# Mutating a minibinder against an ATPase metal-binding domain

The target is a heavy metal translocating P-type ATPase metal-binding domain-containing protein from Undibacterium, possibly a single domain of it.

Target sequence: MHGFLITMISALSYLISRLPLPSAEKKSVVCFHCGERSRPSQTLYIQFNHAQQAVCCHGCLAILQAVEKNQMTADYLRARDELNPS

Starting minibinder: SIPKIVIKFEKPSFKLDEETLKNFVETLKEANKDEDEEVEIEFEMGGNKYSFPLPADPEKAKKFLEKQLRNVPEQLKEFFESMIEALEKELEKQ

A model of the two together, with the target as the first chain:
């Protein structure tokens, strides 16, 4: 058991070093709606304004769904740009 | 078995009435007392239903709702602001 675990850890470390995987430094994904960061494994995705957008939680997801289906996308994006001009 | 709060909007307002806000606060408090981690908020808009989980703890619920206000269209601002205000009043009773 212990020898098997050690061997698997070594092999995994080798594979990770050879692949351009998201590291701890670049693991976080910025929520399109609220701007909070989340792990890729916890991130939700939605087609919004003809593009895939990442959100951090089901609350942000529900907002983008409501905006898209009620044709408020332009108003949303305009308001979003005014609050975060950079 | 997750407690559920249903909110329906009538045009032209997304403002919640006092009875709905009272039910929201009471349901959240009951869920929190029963040690539920969250409640489900369901709202209907434009003939479609949307839902999200909300922490049952009033302080966490307030922070969650405040997160939503950052980039929300004005039409939905009243919805979130009403719930936040109701939670603030409840927290003052501690």
């Amino acid at each position: 058991m212990h020898g098997f675990l050690i061997t698997m850890i070594s092999a995994l470390s080798y594979l990770i070093s050879r692949l351009p995987l998201p590291s701890a430094e670049k693991k976080s994904v910025v929520c399109f709606h609220c701007g909070e960061r989340s792990r890729p494994s916890q991130t939700l995705y939605i087609q919004f304004n003809h593009a895939q957008q990442a959100v951090c939680c089901h609350g942000c997801l529900a907002i983008l769904q409501a905006v898209e289906k009620n044709q408020m996308t332009a108003d949303y994006l305009r308001a979003r740009d005014e609050l975060n001009p950079s | 078995s997750i407690p559920k709060i249903v909110i329906k909007f009538e045009k032209p307002s997304f403002k919640l009435d006092e009875e709905t806000l009272k039910n929201f606060v009471e349901t959240l408090k009951e869920a929190n007392k029963d040690e539920d981690e969250e409640v489900e908020i369901e709202f209907e808009m434009g003939g479609n239903k949307y839902s999200f989980p909300l922490p049952a703890d009033p302080e966490k619920a307030k922070k969650f709702l405040e997160k939503q206000l950052r980039n929300v269209p004005e039409q939905l601002k009243e919805f979130f602001e009403s719930m936040i205000e109701a939670l603030e009043k409840e927290l003052e009773k501690q």

All structures and binding effects here were computed rather than measured, so however plausible, they remain predictions.

## 1. P73V and Q75A

Pro73, in a binder loop, rested against the target's Val67 and Tyr76, while Gln75, in binder helix 3, lay against target Met72. The predicted outcome of P73V with Q75A, relative to the starting design, was a large loss. The complex could not be modelled reliably. Losing the proline's rigidity or shortening the glutamine may have unsettled this part of the interface.

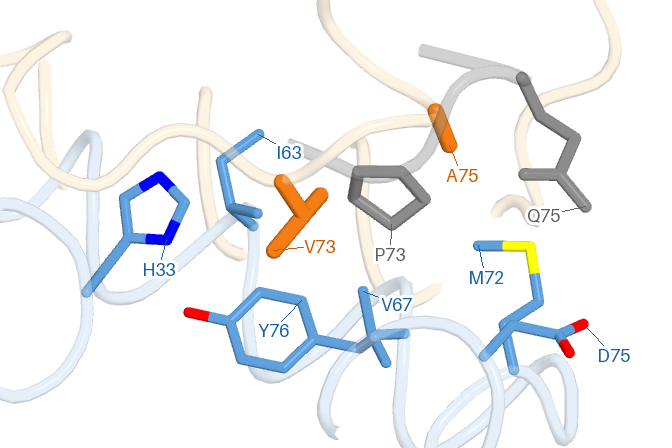
P73V and Q75A laid onto the starting pose near target Val67, Met72 and Tyr76, with old side chains gray, new ones orange and target residues blue. Throughout, dashed lines are the polar contacts of just the one model drawn; the discussion ignores those that don't recur across predictions.

## 2. L16P and Q68L

The binder's Leu16 sat in a loop without lasting target contact. Gln68, in helix 2, touched target Gly59 and hydrogen-bonded through its backbone to target His33. Predicted affinity after L16P and Q68L improved greatly, and this mutant became the working design.

Leu68 kept both interactions and also reached target Cys60 and Ile63, although binder Asn71 stopped leaning on the His33 side. A hydrocarbon probably suits this nonpolar patch better than an amide does. Pro16 stayed off the interface, but a contribution through the fold cannot be excluded.

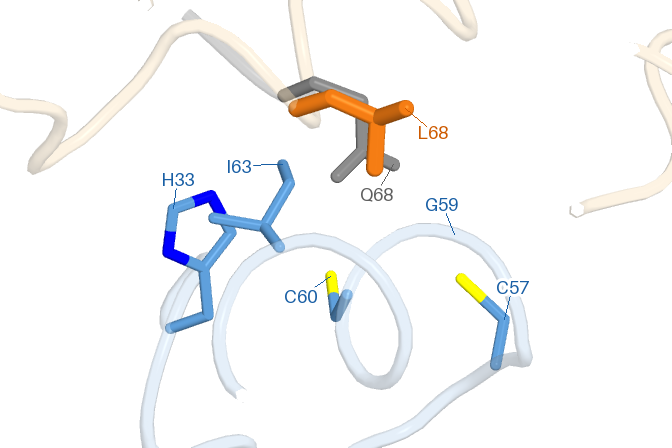
Q68L beside target His33, Gly59, Cys60 and Ile63.

## 3. F43V and L68F

Phe43, on binder strand 2, covered target Ala66, and Leu68 occupied the patch at target Gly59, Cys60 and Ile63. With F43V and L68F on the binder, computed binding fell far below the working design's.

Phe68 retained the leucine's partners, but Val43 no longer reached the target. The binder also lost contacts from Tyr50 to target Lys69, Phe52 to Ala62 and Phe64 to Cys57. A short valine or a bulky ring at 68 could each have changed how the binder sat.

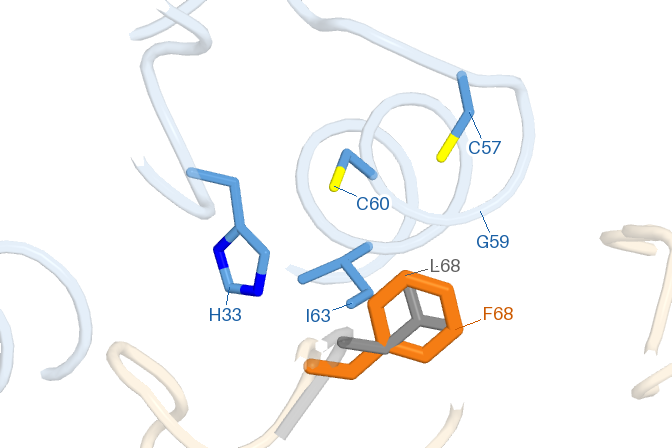
L68F among target His33, Cys57, Gly59, Cys60 and Ile63.

## 4. A31N and N71G

Ala31, in binder helix 1, was off the interface. The binder's loop residue Asn71 hydrogen-bonded to the backbone of target His33 and touched target Tyr76, Arg80 and Leu83. Against the working design, the A31N/N71G mutant was predicted to bind better, and both mutations were carried forward.

Gly71 only grazed the target, Asn31 stayed clear, and binder Phe52 lost target Ala62. The contacts do not explain the gain, though glycine may have allowed a more comfortable loop conformation.

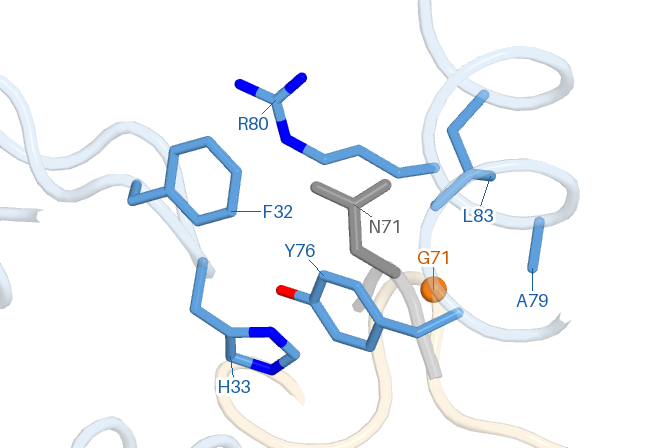
N71G near target His33, Tyr76, Arg80 and Leu83.

## 5. L69K and E81Q

Neither Leu69, in binder helix 2, nor Glu81, in helix 3, had a persistent partner on the target. Bearing L69K and E81Q, the binder was predicted to hold the target much less strongly, and no convincing complex emerged. The effect was presumably indirect. If Leu69 helps pack the binder's core, a charged lysine would be a costly replacement.

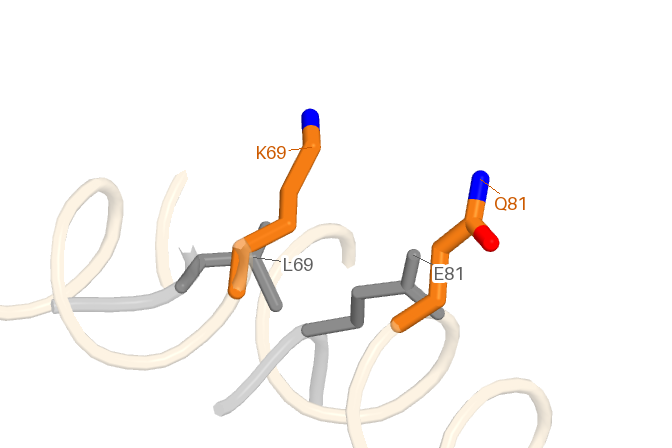
L69K and E81Q, with no target residue near enough to draw.

## 6. F64M and L69K

Phe64, in binder helix 2, lay over target Cys57 and Gly59, while Leu69 was off the interface. F64M with L69K came out as probably far looser than the working design, again without a trustworthy binding mode. L69K was common to this mutant and the previous one, which casts suspicion on the lysine and leaves the effect of methionine unresolved.

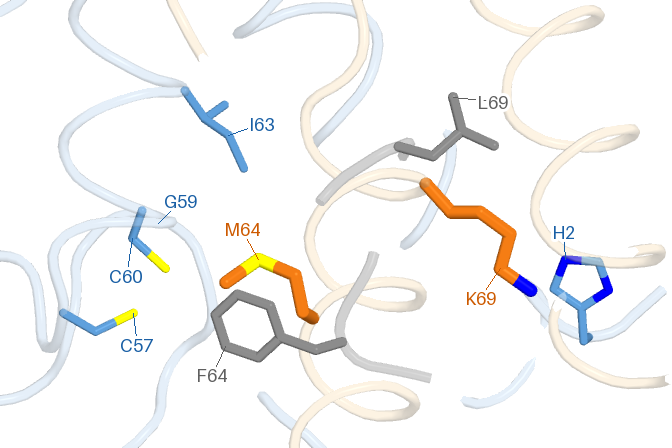
F64M and L69K, with target Cys57, Gly59, Cys60 and Ile63.

## 7. T27S and Y50F

Thr27, in binder helix 1, did not engage the target, whereas Tyr50, on strand 3, lay along target Gln65 and Ala66. Compared with the working design, the computed result for T27S and Y50F was a loss.

Phe50 kept those partners and added target Lys69, binder Phe52 regained target Ala62, and Ser27 stayed away. These contacts do not account for the decline. The tyrosine hydroxyl may suit its polar surroundings, or serine may have weakened the helix.

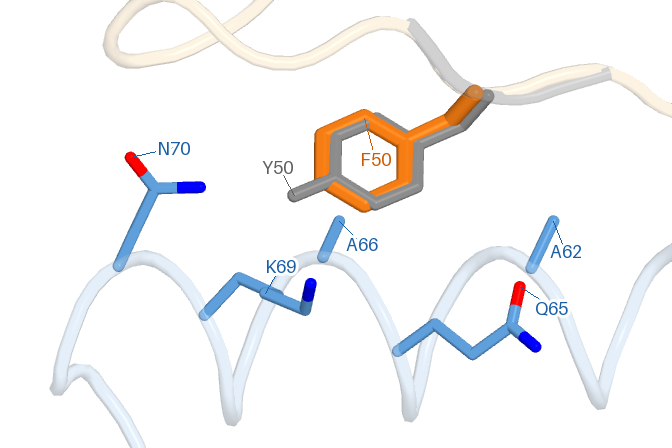
Y50F beside target Gln65, Ala66 and Lys69.

## 8. F52L and Q75M

Phe52, on binder strand 3, covered target Gly59, and binder Gln75 just brushed target Met72. Modelled affinity after F52L and Q75M was sharply reduced.

Leu52 still met Gly59 and Met75 settled against Met72, but the binder's Leu68 and Val72 both lost target Ile63. Local contact thus seems to have come at the expense of hydrophobic packing elsewhere, though either mutation could have caused the shift.

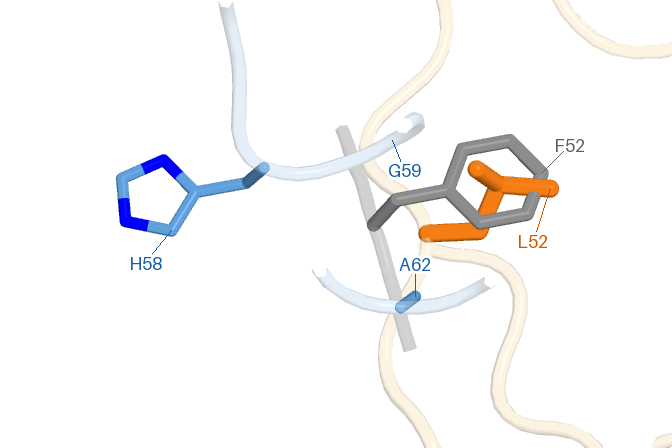
F52L near target His58, Gly59 and Ala62.

## 9. K67R and L68M

Lys67, in binder helix 2, touched target Cys34 and formed a salt bridge with Glu36, while neighbouring Leu68 met target Gly59, Cys60 and Ile63. K67R and L68M on the binder sent predicted binding well below that of the working design.

Arg67 stayed beside Cys34 and Glu36 but made no salt bridge. Met68 lost Cys60, and binder Val72 lost Ile63. Charge and hydrophobicity were both conserved, so side-chain shape probably mattered.

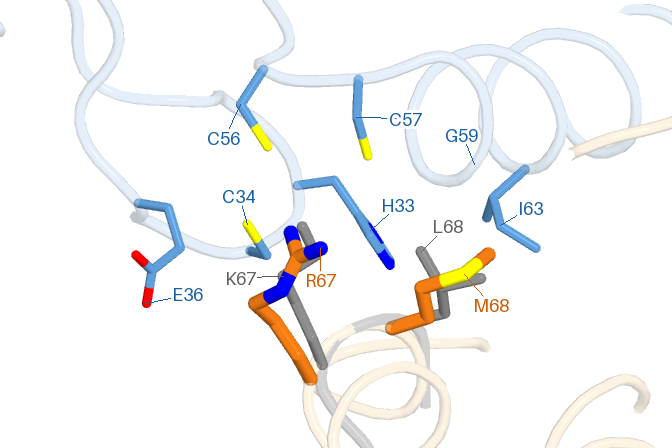
K67R and L68M with target Cys34, Glu36, Gly59 and Ile63.

## 10. F64R and K67W

On the binder, Phe64 covered target Cys57 and Gly59, and Lys67 paired with target Glu36. Set against the working design, the F64R/K67W mutant was judged far worse in computed binding.

Arg64 found no lasting partner, and Trp67 only skimmed target His33 and Cys34. Helix 2 had given up both a nonpolar contact and its salt bridge, a likely reason for the drop.

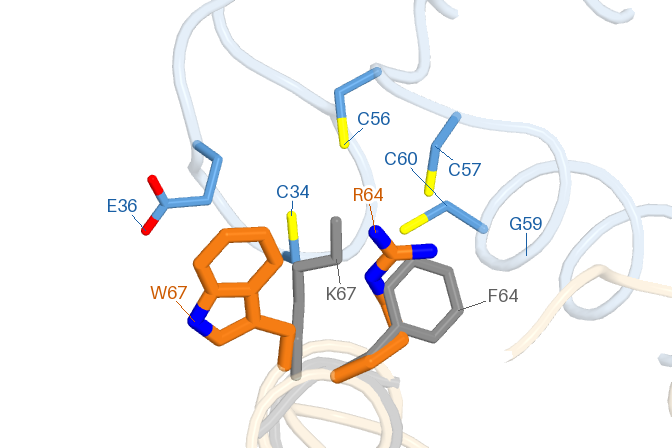
K67W and F64R near target Cys34, Glu36, Cys57 and Gly59.

## 11. L68F and Q75M

The binder's Leu68 sat against target Gly59, Cys60 and Ile63, and its Gln75 lightly touched target Met72. Carrying L68F and Q75M, the binder was expected to bind far less strongly.

Phe68 added target Cys57, Met75 leaned on Met72, and binder Arg70 gained contact with target Cys34. The extra contacts offer no explanation for the loss. Each mutation had already appeared in a poorly rated mutant, so neither can be singled out.

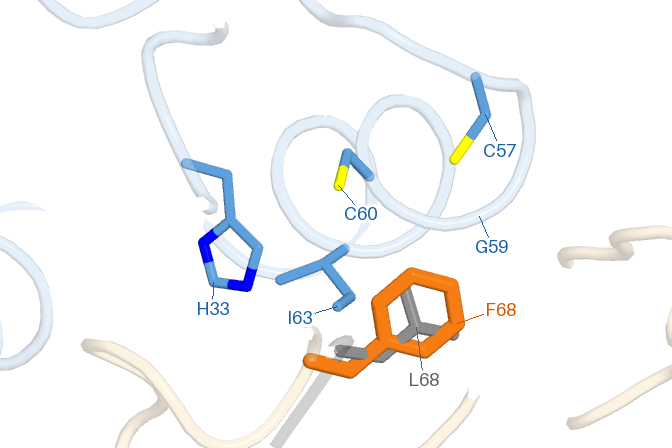
L68F against target Cys57, Gly59, Cys60 and Ile63.

## 12. P53K and Q75L

Pro53, on binder strand 3, grazed target His58, much as binder Gln75 grazed target Met72. P53K with Q75L was flagged as probably much looser than the working design.

Lys53 lost touch with the target, while Leu75 made fuller contact with Met72. As with methionine, a greasier residue at 75 accompanied a predicted loss, but removing the proline's backbone constraint could equally have been responsible.

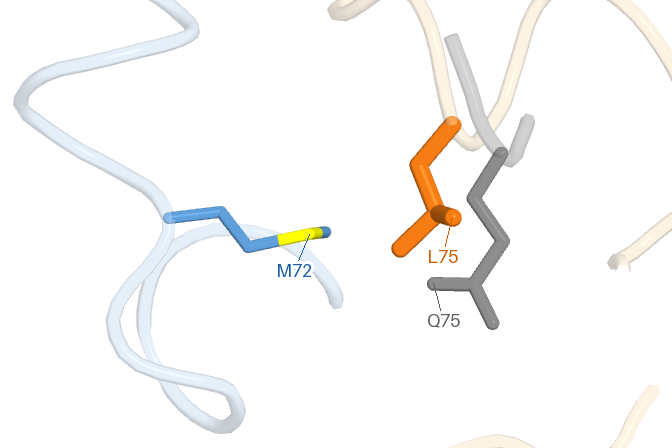
Q75L beside target Met72.

## 13. Y50L and K67F

Binder Tyr50 lay along target Gln65 and Ala66, and binder Lys67 bridged to target Glu36. The predicted outcome for Y50L and K67F was a large loss against the working design, with no dependable model of the complex. Phenylalanine cannot form a salt bridge and leucine offers less surface than tyrosine, so separate anchors may have weakened together.

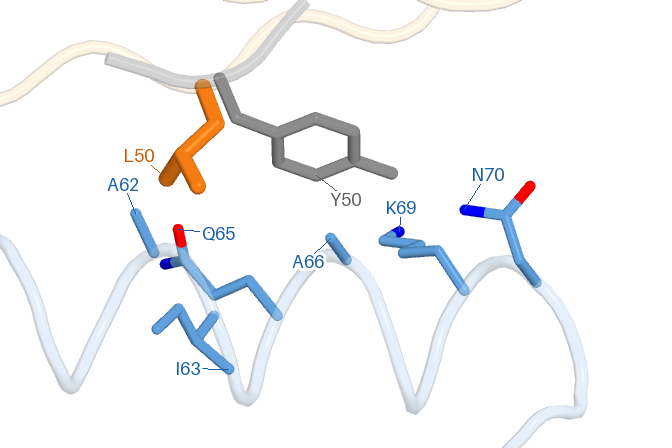
Y50L laid onto the working design's pose near target Gln65, Ala66 and Lys69.

## 14. I2L and T20S

Ile2, near the binder's N-terminus, and Thr20, in its helix 1, both lacked stable contact with the target. Predicted affinity after I2L and T20S improved, and this mutant became the working design.

Neither new side chain engaged the target, but binder Gln75 gained a hydrogen bond to target Asp75. A subtle adjustment of the fold may have helped, although the contacts do not show how.

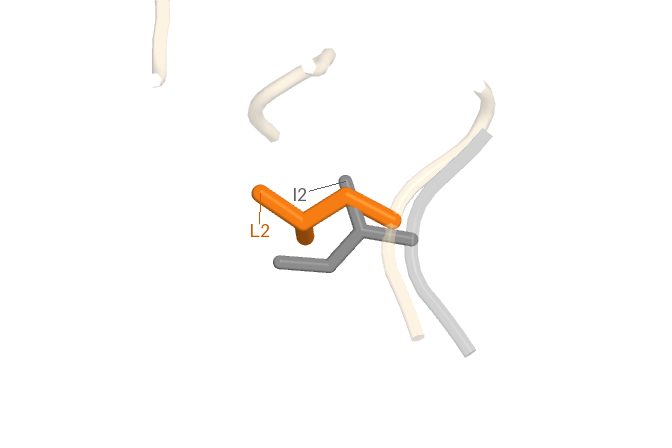
I2L, with no target residue near enough to draw.

## 15. P53Q and G71R

Binder Pro53 now rested on target His58, while binder Gly71 skimmed target His33, Tyr76, Ala79, Arg80 and Leu83. P53Q and G71R on the binder lowered computed binding relative to the working design.

Gln53 only brushed His58. Arg71 pressed against His33, Arg80 and Leu83, bringing its positive charge close to that of Arg80. The binder also lost Phe64's contact with target Gly59 and Arg70's backbone hydrogen bond to His33. Charge repulsion is a plausible contributor.

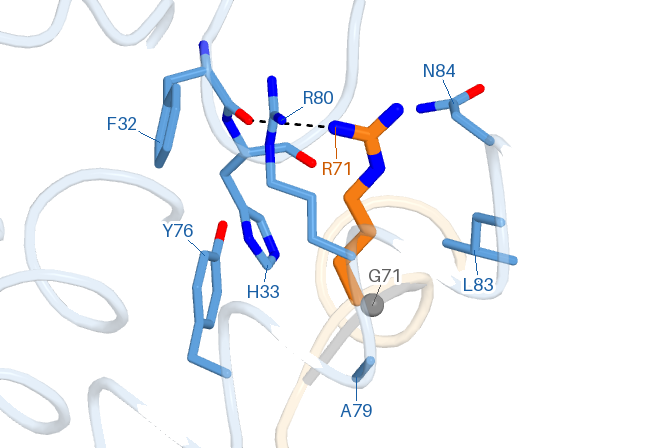
G71R near target His33, Arg80 and Leu83.

## 16. F43D and K67Q

The binder's Phe43 covered target Ala66, and its Lys67 touched target Cys34 while pairing with Glu36. The F43D/K67Q mutant was predicted to bind far worse than the working design and could not be placed on the target with confidence. Aspartate brings charge to a nonpolar contact, and glutamine removes the charge needed for the salt bridge, so both were probably unhelpful.

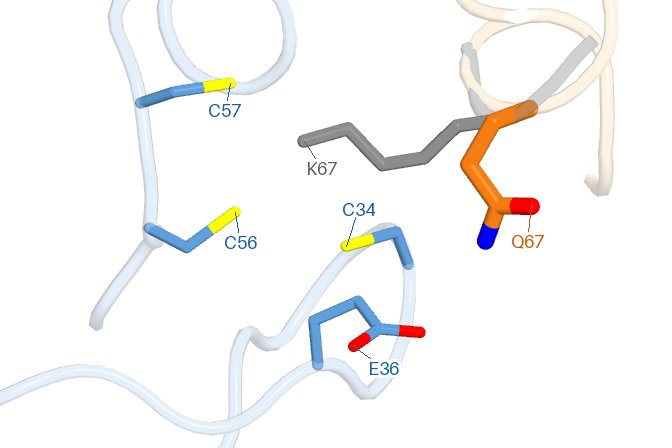
K67Q near target Cys34 and Glu36.

## 17. F43Y and V72L

Binder Phe43 lay on target Ala66, and Val72, in a binder loop, touched target Ile63. With F43Y and V72L, the binder was modelled as binding much less strongly.

Tyr43 only grazed target Ala62 and Ala66, while Leu72 kept Ile63 and added target His33. Binder Gly46 gained a backbone hydrogen bond to target Asn70, and Lys67 drew against Glu36. However, the binder's Phe64 lost Gly59, Pro73 lost Val67, and Arg70 lost its backbone bond to His33. The added bulk may have displaced the binder.

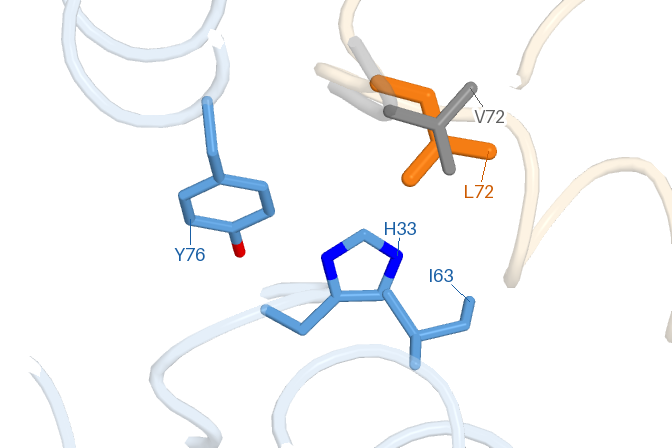
V72L with target His33, Ile63 and Tyr76.

## 18. Y50W and K67R

Binder Tyr50 spanned target Gln65, Ala66 and Lys69, and binder Lys67 held its salt bridge to target Glu36. Y50W with K67R was rated probably looser than the working design.

Trp50 kept the tyrosine's partners, but binder Phe64 lost target Gly59. Arg67 again touched Glu36 without forming the salt bridge, suggesting that lysine fits this geometry better.

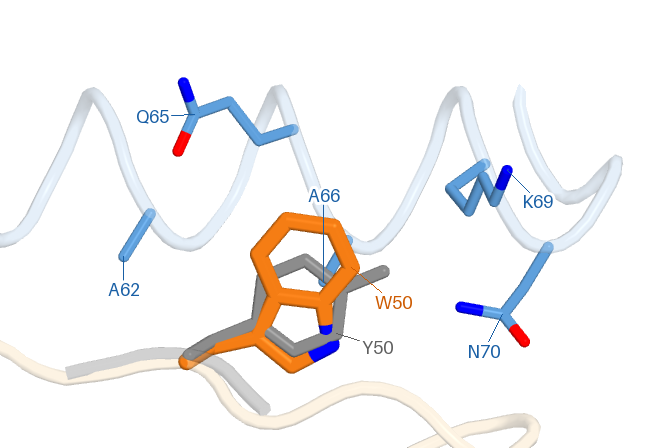
Y50W beside target Gln65, Ala66 and Lys69.

## The best design and what the target favors

Mutant 14 was the best overall, carrying I2L, L16P, T20S, A31N, Q68L and N71G. It was predicted to bind far better than the starting design, through a confidently modelled interface.

Final sequence: SLPKIVIKFEKPSFKPDEESLKNFVETLKENNKDEDEEVEIEFEMGGNKYSFPLPADPEKAKKFLEKLLRGVPEQLKEFFESMIEALEKELEKQ

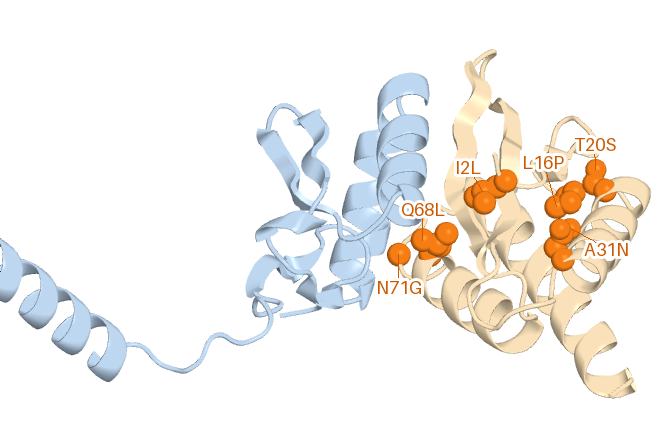
The final complex, with the target pale blue, the binder pale orange and side chains that differ from the start as orange spheres.

The predictions favor close nonpolar packing along the target helix bearing Gly59, Cys60, Ile63 and Ala66. On the binder, that means leucine at 68, valine at 72 and phenylalanine at 80 around Ile63, phenylalanines at 52 and 64 over Gly59, and phenylalanine at 43 with tyrosine at 50 over Ala66. Binder Pro53 meets target His58, while Met45, Pro73 and Leu76 gather around target Met72.

The favored polar contacts join binder Lys67 to target Glu36, binder Gln75 to target Asp75, and binder residues 68 and 70 to the target's His33–Cys34 loop. Glycine is preferred at binder position 71, and Leu69 appears worth keeping despite lying off the interface.

Because mutations came in pairs, these individual preferences are inferences. Taken together, the predictions argue against replacing Lys67, even with arginine, putting charge at binder positions 43, 64 or 69, placing a positive side chain beside target Arg80, or adding hydrophobic bulk at binder positions 68, 72 and 75 merely to gain contacts.